The starting design was a 65-residue helical minibinder that lay against its target, a DUF1697 domain-containing protein, through its second and third helices.

Target: MDYIALLRGINVGNSIKINMKELKTLFEQCGFSNVSTYINSGNVIFKSNDKKNSITENIEKALHITSGNEVKVLVKTKSEVVEIANSIPGDWQNNDDLKTDVAYLFESIDNENIINELPIKKEYIQVIYVKGALIWNVRREDYNKSHLNKIISHKAYKDMTIRNVNTARYLAKC

Starting design: NKEEKERKKLLKEFKYYFKKYKKTKSEKYLNKLYNVLAKLKDLQDRYGLGGYAEIAQEFAKYYHQ

In silico complex, binder last:
């Protein structure tokens, strides 16, 4: 089965003492096949016959041994990543004028009521919930007015891993 | 490179404002931190420049303790 691992809160080569090549090798040593990485935000594409929980435990253990840090990892099937990407409105872009992100949700906060808990001001930002993700679109000039900048201080932040829409769309198509 | 100079400046500002926020718990310094973090996030999103992920995690860990 095709999987995508989303490492939370890292820039590979900056925040952990392994580079992209070492990250690929680490996943191969976990027994995964067809391993590739995409950009330094901790996106790993691979194949496995194992279950998600086993995959997640093995990756997190290997990262802890190698880096000395606890790196939280969200594992999704390719199918789940594609379904999330297909829910993104086509005109929601990441460019000079617009900021669109996908906040992939860990199981603990993966429900539609999560939108109501966030400190965001909906007159400035569009937000949708789909199974496994929050997706938002805001004009860059309205970013601060939307209070999206304050999401980092919300309790839910530890249970999401955020990618821009370009990354989310790439992971769906690769 | 203009963006790399801005990144370095913002990382230095984060260190300063975070220290002040830890001492005072002042909303003034918290708002400065939000602004610095937003600018670093934008540099990461648009130019691929690093540094945001570590400090965002450091801030969030402190804020939620």
């Amino acid at each position: 089965m095709d999987y995508i691992a989303l490492l939370r809160g890292i820039n590979v080569g900056n925040s952990i003492k392994i580079n992209m090549k070492e990250l690929k090798t680490l996943f191969e040593q976990c027994g995964f096949s067809n391993v590739s990485t995409y950009i330094n935000s901790g996106n790993v594409i691979f194949k496995s016959n194992d279950k998600k929980n086993s995959i997640t435990e093995n990756i997190e253990k290997a990262l802890h041994i190698t880096s000395g840090n606890e790196v939280k990892v969200l594992v999704k099937t390719k199918s789940e990543v594609v379904e999330i990407a297909n829910s993104i409105p086509g005109d929601w872009q990441n460019n000079d004028d617009l900021k669109t992100d996908v906040a992939y949700l860990f199981e603990s906060i993966d429900n539609e009521n999560i939108i109501n808990e966030l400190p965001i001001k909906k007159e400035y930002i569009q937000v949708i919930y789909v199974k496994g993700a929050l997706i938002w679109n805001v004009r860059r000039e309205d970013y601060n007015k939307s209070h999206l900048n304050k999401i980092i201080s919300h309790k839910a932040y530890k249970d999401m891993t955020i990618r821009n829409v370009n990354t989310a769309r790439y992971l769906a198509k690769c | 490179n203009k963006e790399e100079k801005e990144r370095k400046k913002l990382l230095k500002e984060f260190k300063y404002y975070f220290k002040k926020y830890k001492k005072t718990k002042s909303e003034k310094y918290l708002n400065k931190l939000y602004n610095v973090l937003a600018k670093l996030k934008d540099l990461q999103d648009r130019y691929g420049l690093g540094g945001y992920a570590e400090i965002a995690q450091e801030f969030a860990k402190y804020y939620h303790q």

Binder residues Y34, L37, A56, F59 and Y63 gathered around the target's I152 and S153, and A38 rested on the target's Y143. Binder residues D42, D45 and R46 formed salt bridges with the target's R140, K99 and D96, respectively. All structures and outcomes here came from computation, and none was measured experimentally.

The first design carried Y34M/A53D/H64F. Y34 had hydrogen-bonded to the target's S153, A53 had touched its I10, and H64 had bonded to its backbone at S153 and H154. The design ranked far worse, with no reliable placement. Losing hydrogen-bonding side chains and putting a charge beside isoleucine were both plausible costs.

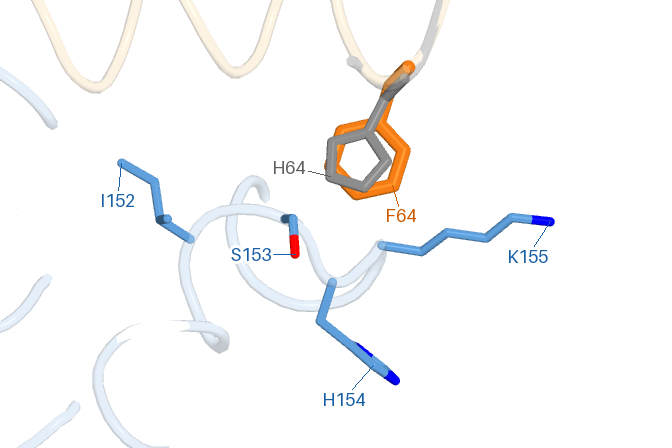
H64F near target I152, S153, H154 and K155, with the old side chain gray, the new one orange and target residues blue. The close-ups each come from a single predicted structure, whose polar contacts are dashed; the discussion ignores those that don't recur across predictions.

Next came L37V/Q44L/A53M/E54R. L37 had packed on the target's I152, Q44 had bonded to its N11, and A53 and E54 had met its I10, N14 and S15. This ranked far worse and docked ambiguously, leaving the responsible edit unknown.

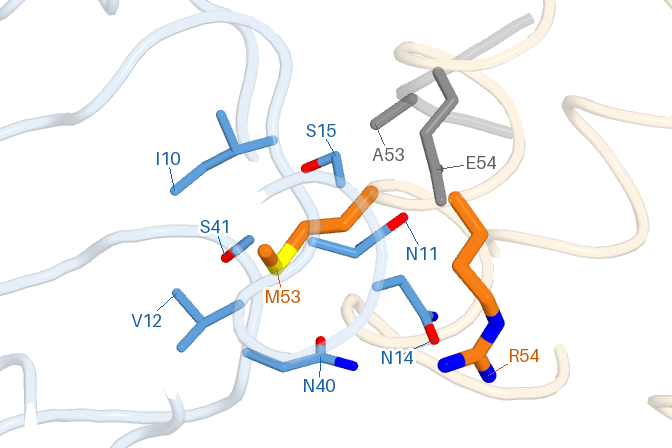
A53M/E54R near target I10, N11, N14 and S15.

A38I/F59Y enlarged residues lying on the target's Y143 and on its I152 and S153, respectively. It ranked far worse, without a dependable pose. Either site may have lacked room.

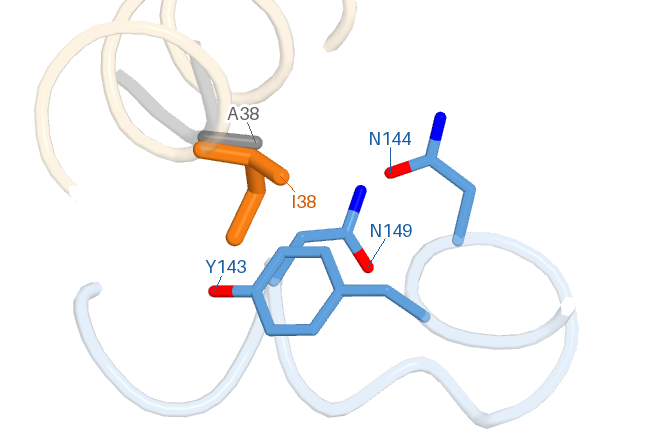
A38I beside target Y143, N144 and N149.

K39R/A60L changed a lysine with no lasting target contact and an alanine against the target's Y157. The pair ranked better and became the current lead. In a shifted pose, L60 reached the target's I152 as well as Y157, and binder N35 bonded to the target's N144 and N149. Extra nonpolar packing may have outweighed R39's proximity to the target's like-charged R140 and the loss of binder D45's salt bridge.

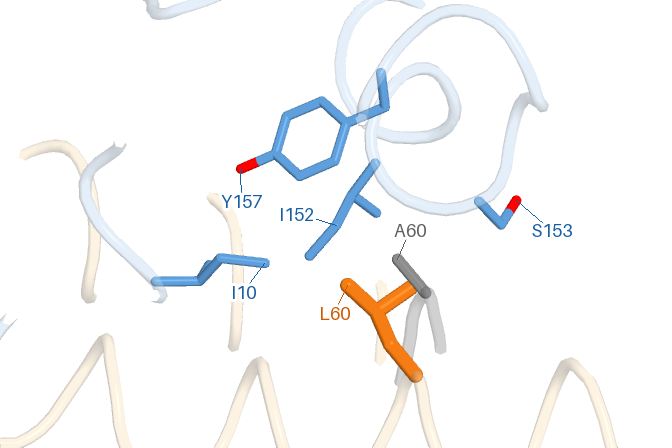
A60L among target I10, I152, S153 and Y157.

In A53P/Q57H, both old residues had touched the target's I10, and Q57 had also bonded to its S15. The result ranked far worse than the current lead, and its placement was uncertain. Proline lacks a backbone NH and may have disturbed the third helix.

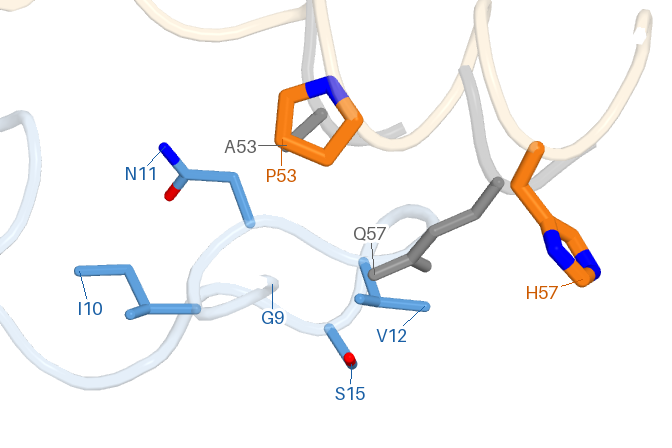
A53P/Q57H near target I10, N11, V12 and S15.

Y34I/G48E/Y52F/Y63F altered tyrosines that bonded to the target's S153 (Y34), bonded to its Y157 (Y52) or packed on its S153 (Y63), plus a loop glycine whose backbone bonded to its N40. It ranked far worse. No trustworthy pose emerged, perhaps because the tyrosine hydroxyls were gone.

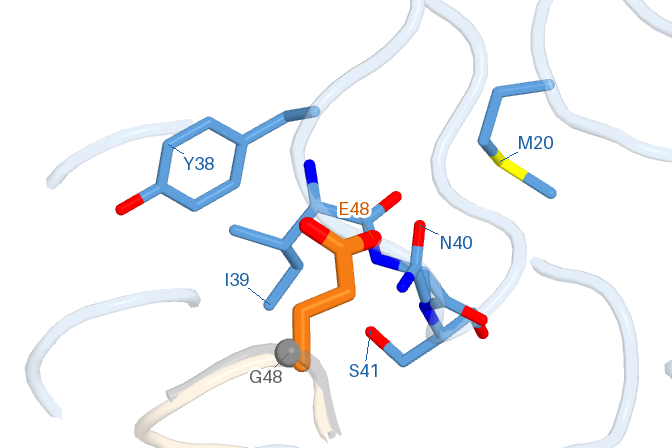
G48E near target Y38, I39, N40 and S41.

N31E/G48Q/Q57H/Y62V followed. N31 had grazed the target's K150, G48 and Q57 had the contacts just described, and Y62 had no steady partner. This design ranked better and took over as the current lead. E31 formed a salt bridge with the target's K150 and Q48 packed on its I39, while H57 and V62 held no steady contact. The new charge pair was a plausible contributor, though no edit was isolated.

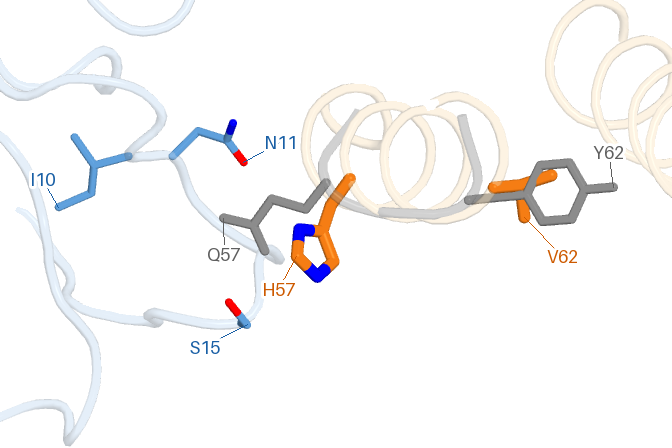
Q57H/Y62V, with target I10, N11 and S15.

A38G/H64N trimmed an alanine packed on the target's Y143 and N149 and replaced a histidine that by now only brushed its S153. It ranked worse. G38 made only slight contact, and N64 none that lasted. As the pose moved, binder D45 regained the target's K99, but binder N35 lost its hydrogen bonds. Removing the methyl may have left space unfilled.

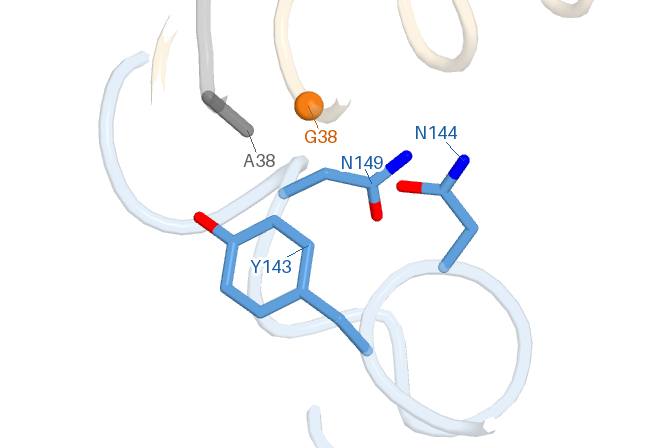
A38G beside target Y143, N144 and N149.

Y34E/Q44Y/R46H/Y63S came next. Y34 had spanned the target's N149, K150, I152 and S153, R46 had paired with its D96, Y63 had lain on its S153, and Q44 had been free. The design ranked far worse. E34 paired with the target's K150 and still bonded to its S153, but the other new residues found no steady partners. That salt bridge apparently could not replace the lost aromatic packing and arginine contacts.

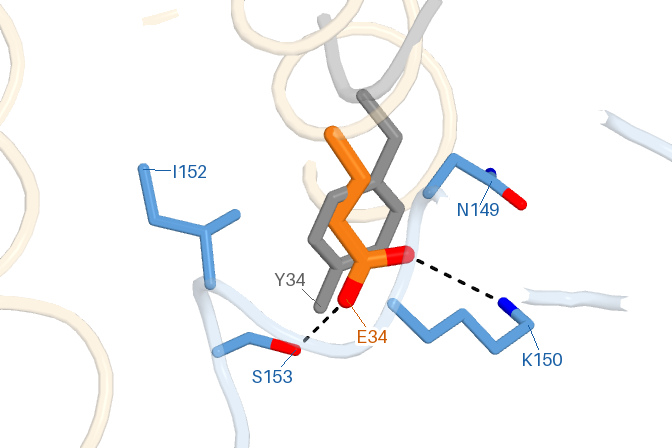
Y34E beside target N149, K150, I152 and S153.

N35T/K41W/R46H/Q48I replaced the binder's links to target N144 and N149 (N35), I162 (K41, faintly), D96 (R46) and I39 (Q48). It too ranked far worse, with no well-defined complex. Histidine, shorter than arginine and mostly neutral, was probably a poor partner for aspartate.

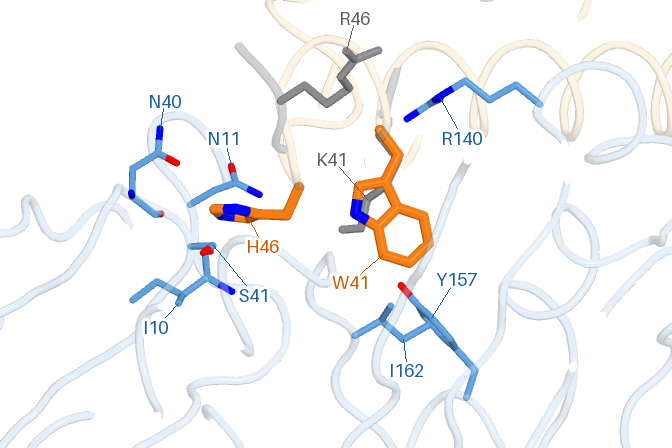
R46H/K41W, with target N40, R140, Y157 and I162.

K41V/A53P changed residues that only skimmed the target, K41 at I162 and A53 at N11 and N14. It ranked far worse and could not be placed reliably. Such light contacts explained little, though proline's effect on the backbone was again a suspect.

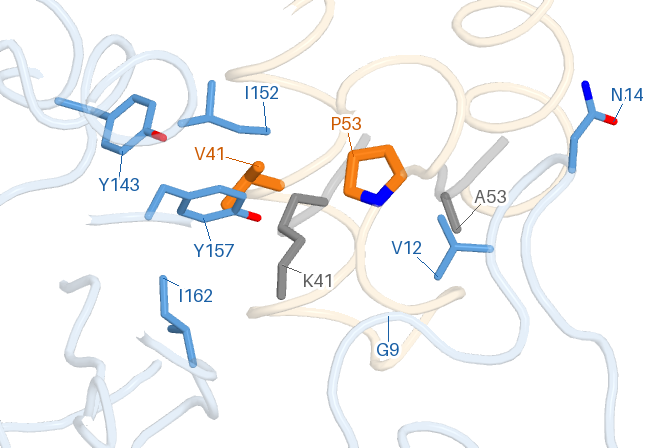
A53P/K41V near target V12, N14, Y143 and I162.

V36I/K41V combined the same lysine edit with one at a valine lacking steady target contact. This ranked far worse, and the pose was unresolved. The old contacts offered no explanation.

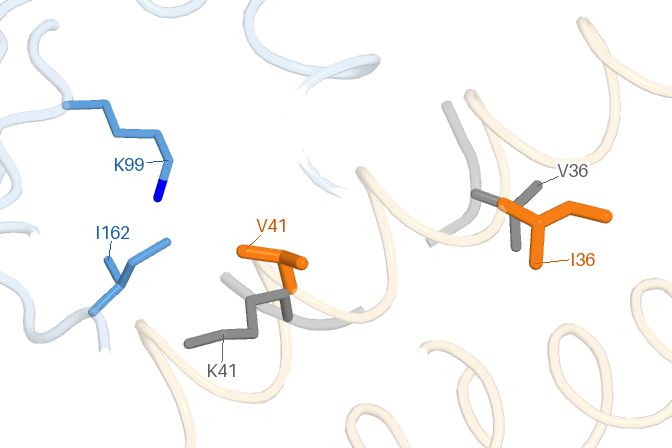
K41V/V36I, with target K99 and I162.

In L30Q/K41V/L49F, the lysine edit accompanied changes to leucines that had no regular target partners. The design ranked far worse, again without a credible pose. The binder's own packing may have suffered.

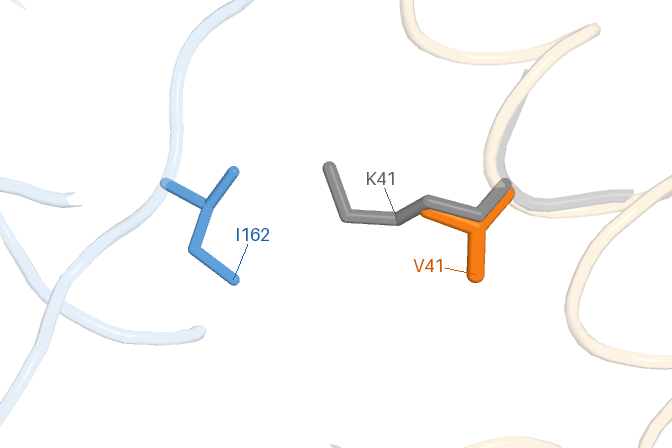
K41V near target I162.

A38G/K41V/A53P joined edits at the alanine on target Y143 and N149, the lysine near target I162 and the alanine near target N11 and N14. It ranked far worse. The binder shifted, with V41 packing on the target's Y143, G38 grazing that ring and P53 brushing the target's V12. Any gain in packing may have been offset by proline in the helix.

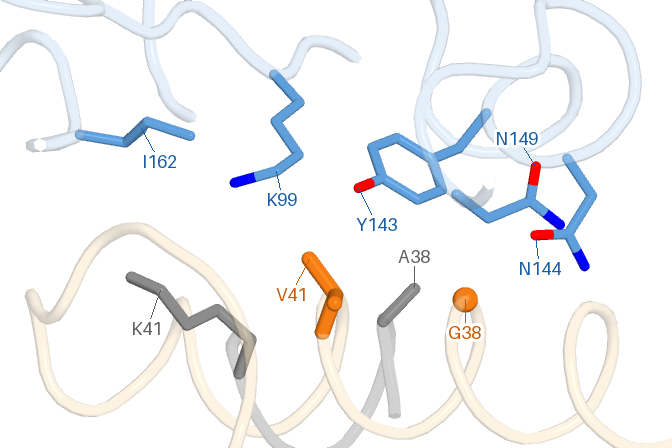
A38G/K41V among target K99, Y143, N144, N149 and I162.

E31D/R46Y/Y52E altered the binder's partners for target K150 and D96, along with a tyrosine lightly touching target I152 and Y157. It ranked far worse and had no convincing placement. Shortening the acid and removing the arginine may have broken the salt bridges.

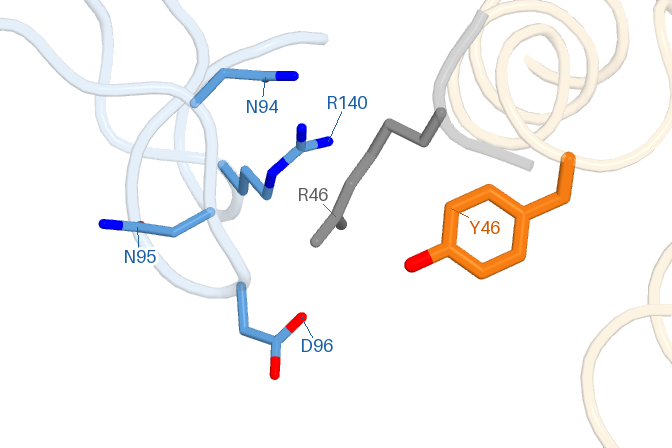
R46Y near target N94, N95, D96 and R140.

A38Y/Y52I/L60I changed the alanine against target Y143, the tyrosine near target Y157 and the leucine on target I152. This ranked far worse, with the docking left uncertain. As with isoleucine earlier, a large residue at binder position 38 may not have fitted.

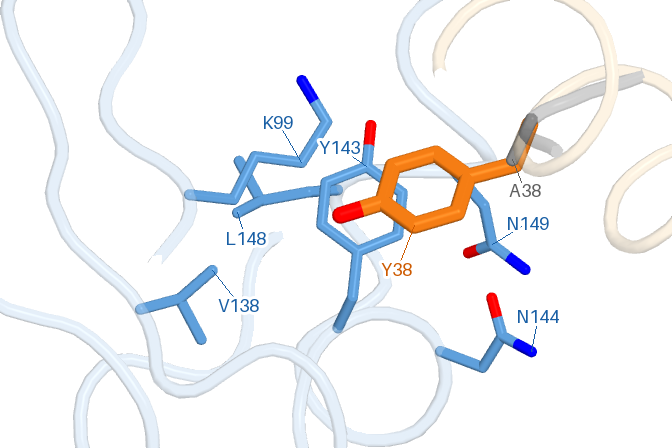
A38Y among target K99, Y143, N144 and N149.

A38G/K41V/H64N replaced the alanine on target Y143 and N149 and residues lightly touching target I162 and S153. It ranked better and became the current lead. In a shifted pose, V41 packed on the target's Y143, the backbones of binder Y34 and N35 bonded to the target's N149 and N144, and binder D45 bonded to the target's N94. G38 touched only lightly, and N64 had no steady contact.

Since A38G/H64N alone had ranked worse, K41V made the difference in this setting. Yet every K41V design retaining A38 had ranked far worse, suggesting that glycine let the helix settle where valine could reach the target's ring. The contrast with A38G/K41V/A53P implicated proline, although that design also lacked H64N.

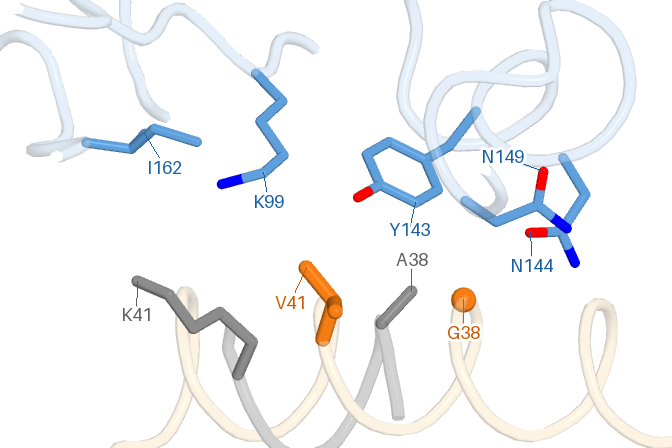
A38G/K41V among target K99, Y143, N144, N149 and I162.

This design was the best overall and ranked far better than the start, with a confidently predicted interface. It carried N31E/A38G/K39R/K41V/G48Q/Q57H/A60L/Y62V/H64N.

Final design: NKEEKERKKLLKEFKYYFKKYKKTKSEKYLEKLYNVLGRLVDLQDRYQLGGYAEIAHEFLKVYNQ

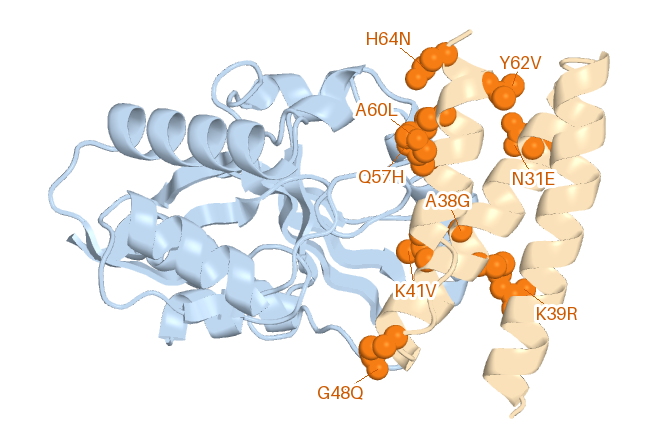
The final complex, with the target pale blue, the binder pale orange and the side chains that differ from the start as orange spheres.

The predictions favored a binder with glycine at 38 and a compact nonpolar valine at 41, together facing the target's Y143. They favored aromatic or nonpolar side chains at binder positions 34, 59, 60 and 63 over the target's N149 to S153 stretch, with Y34 also bonding to the serine. Complementary charges lined the interface: binder E31 met target K150, binder D42 met target R140, binder D45 met target K99 and R140, and binder R46 met target D96. Binder A53, E54 and H57 covered the target's V12 to N14 loop.

The changes to avoid were bulk at binder position 38, proline at 53, valine at 41 without the accompanying glycine, and replacement of Y34 or R46. Each appeared only in combination with other edits, so these cautions remained inferences from the predictions.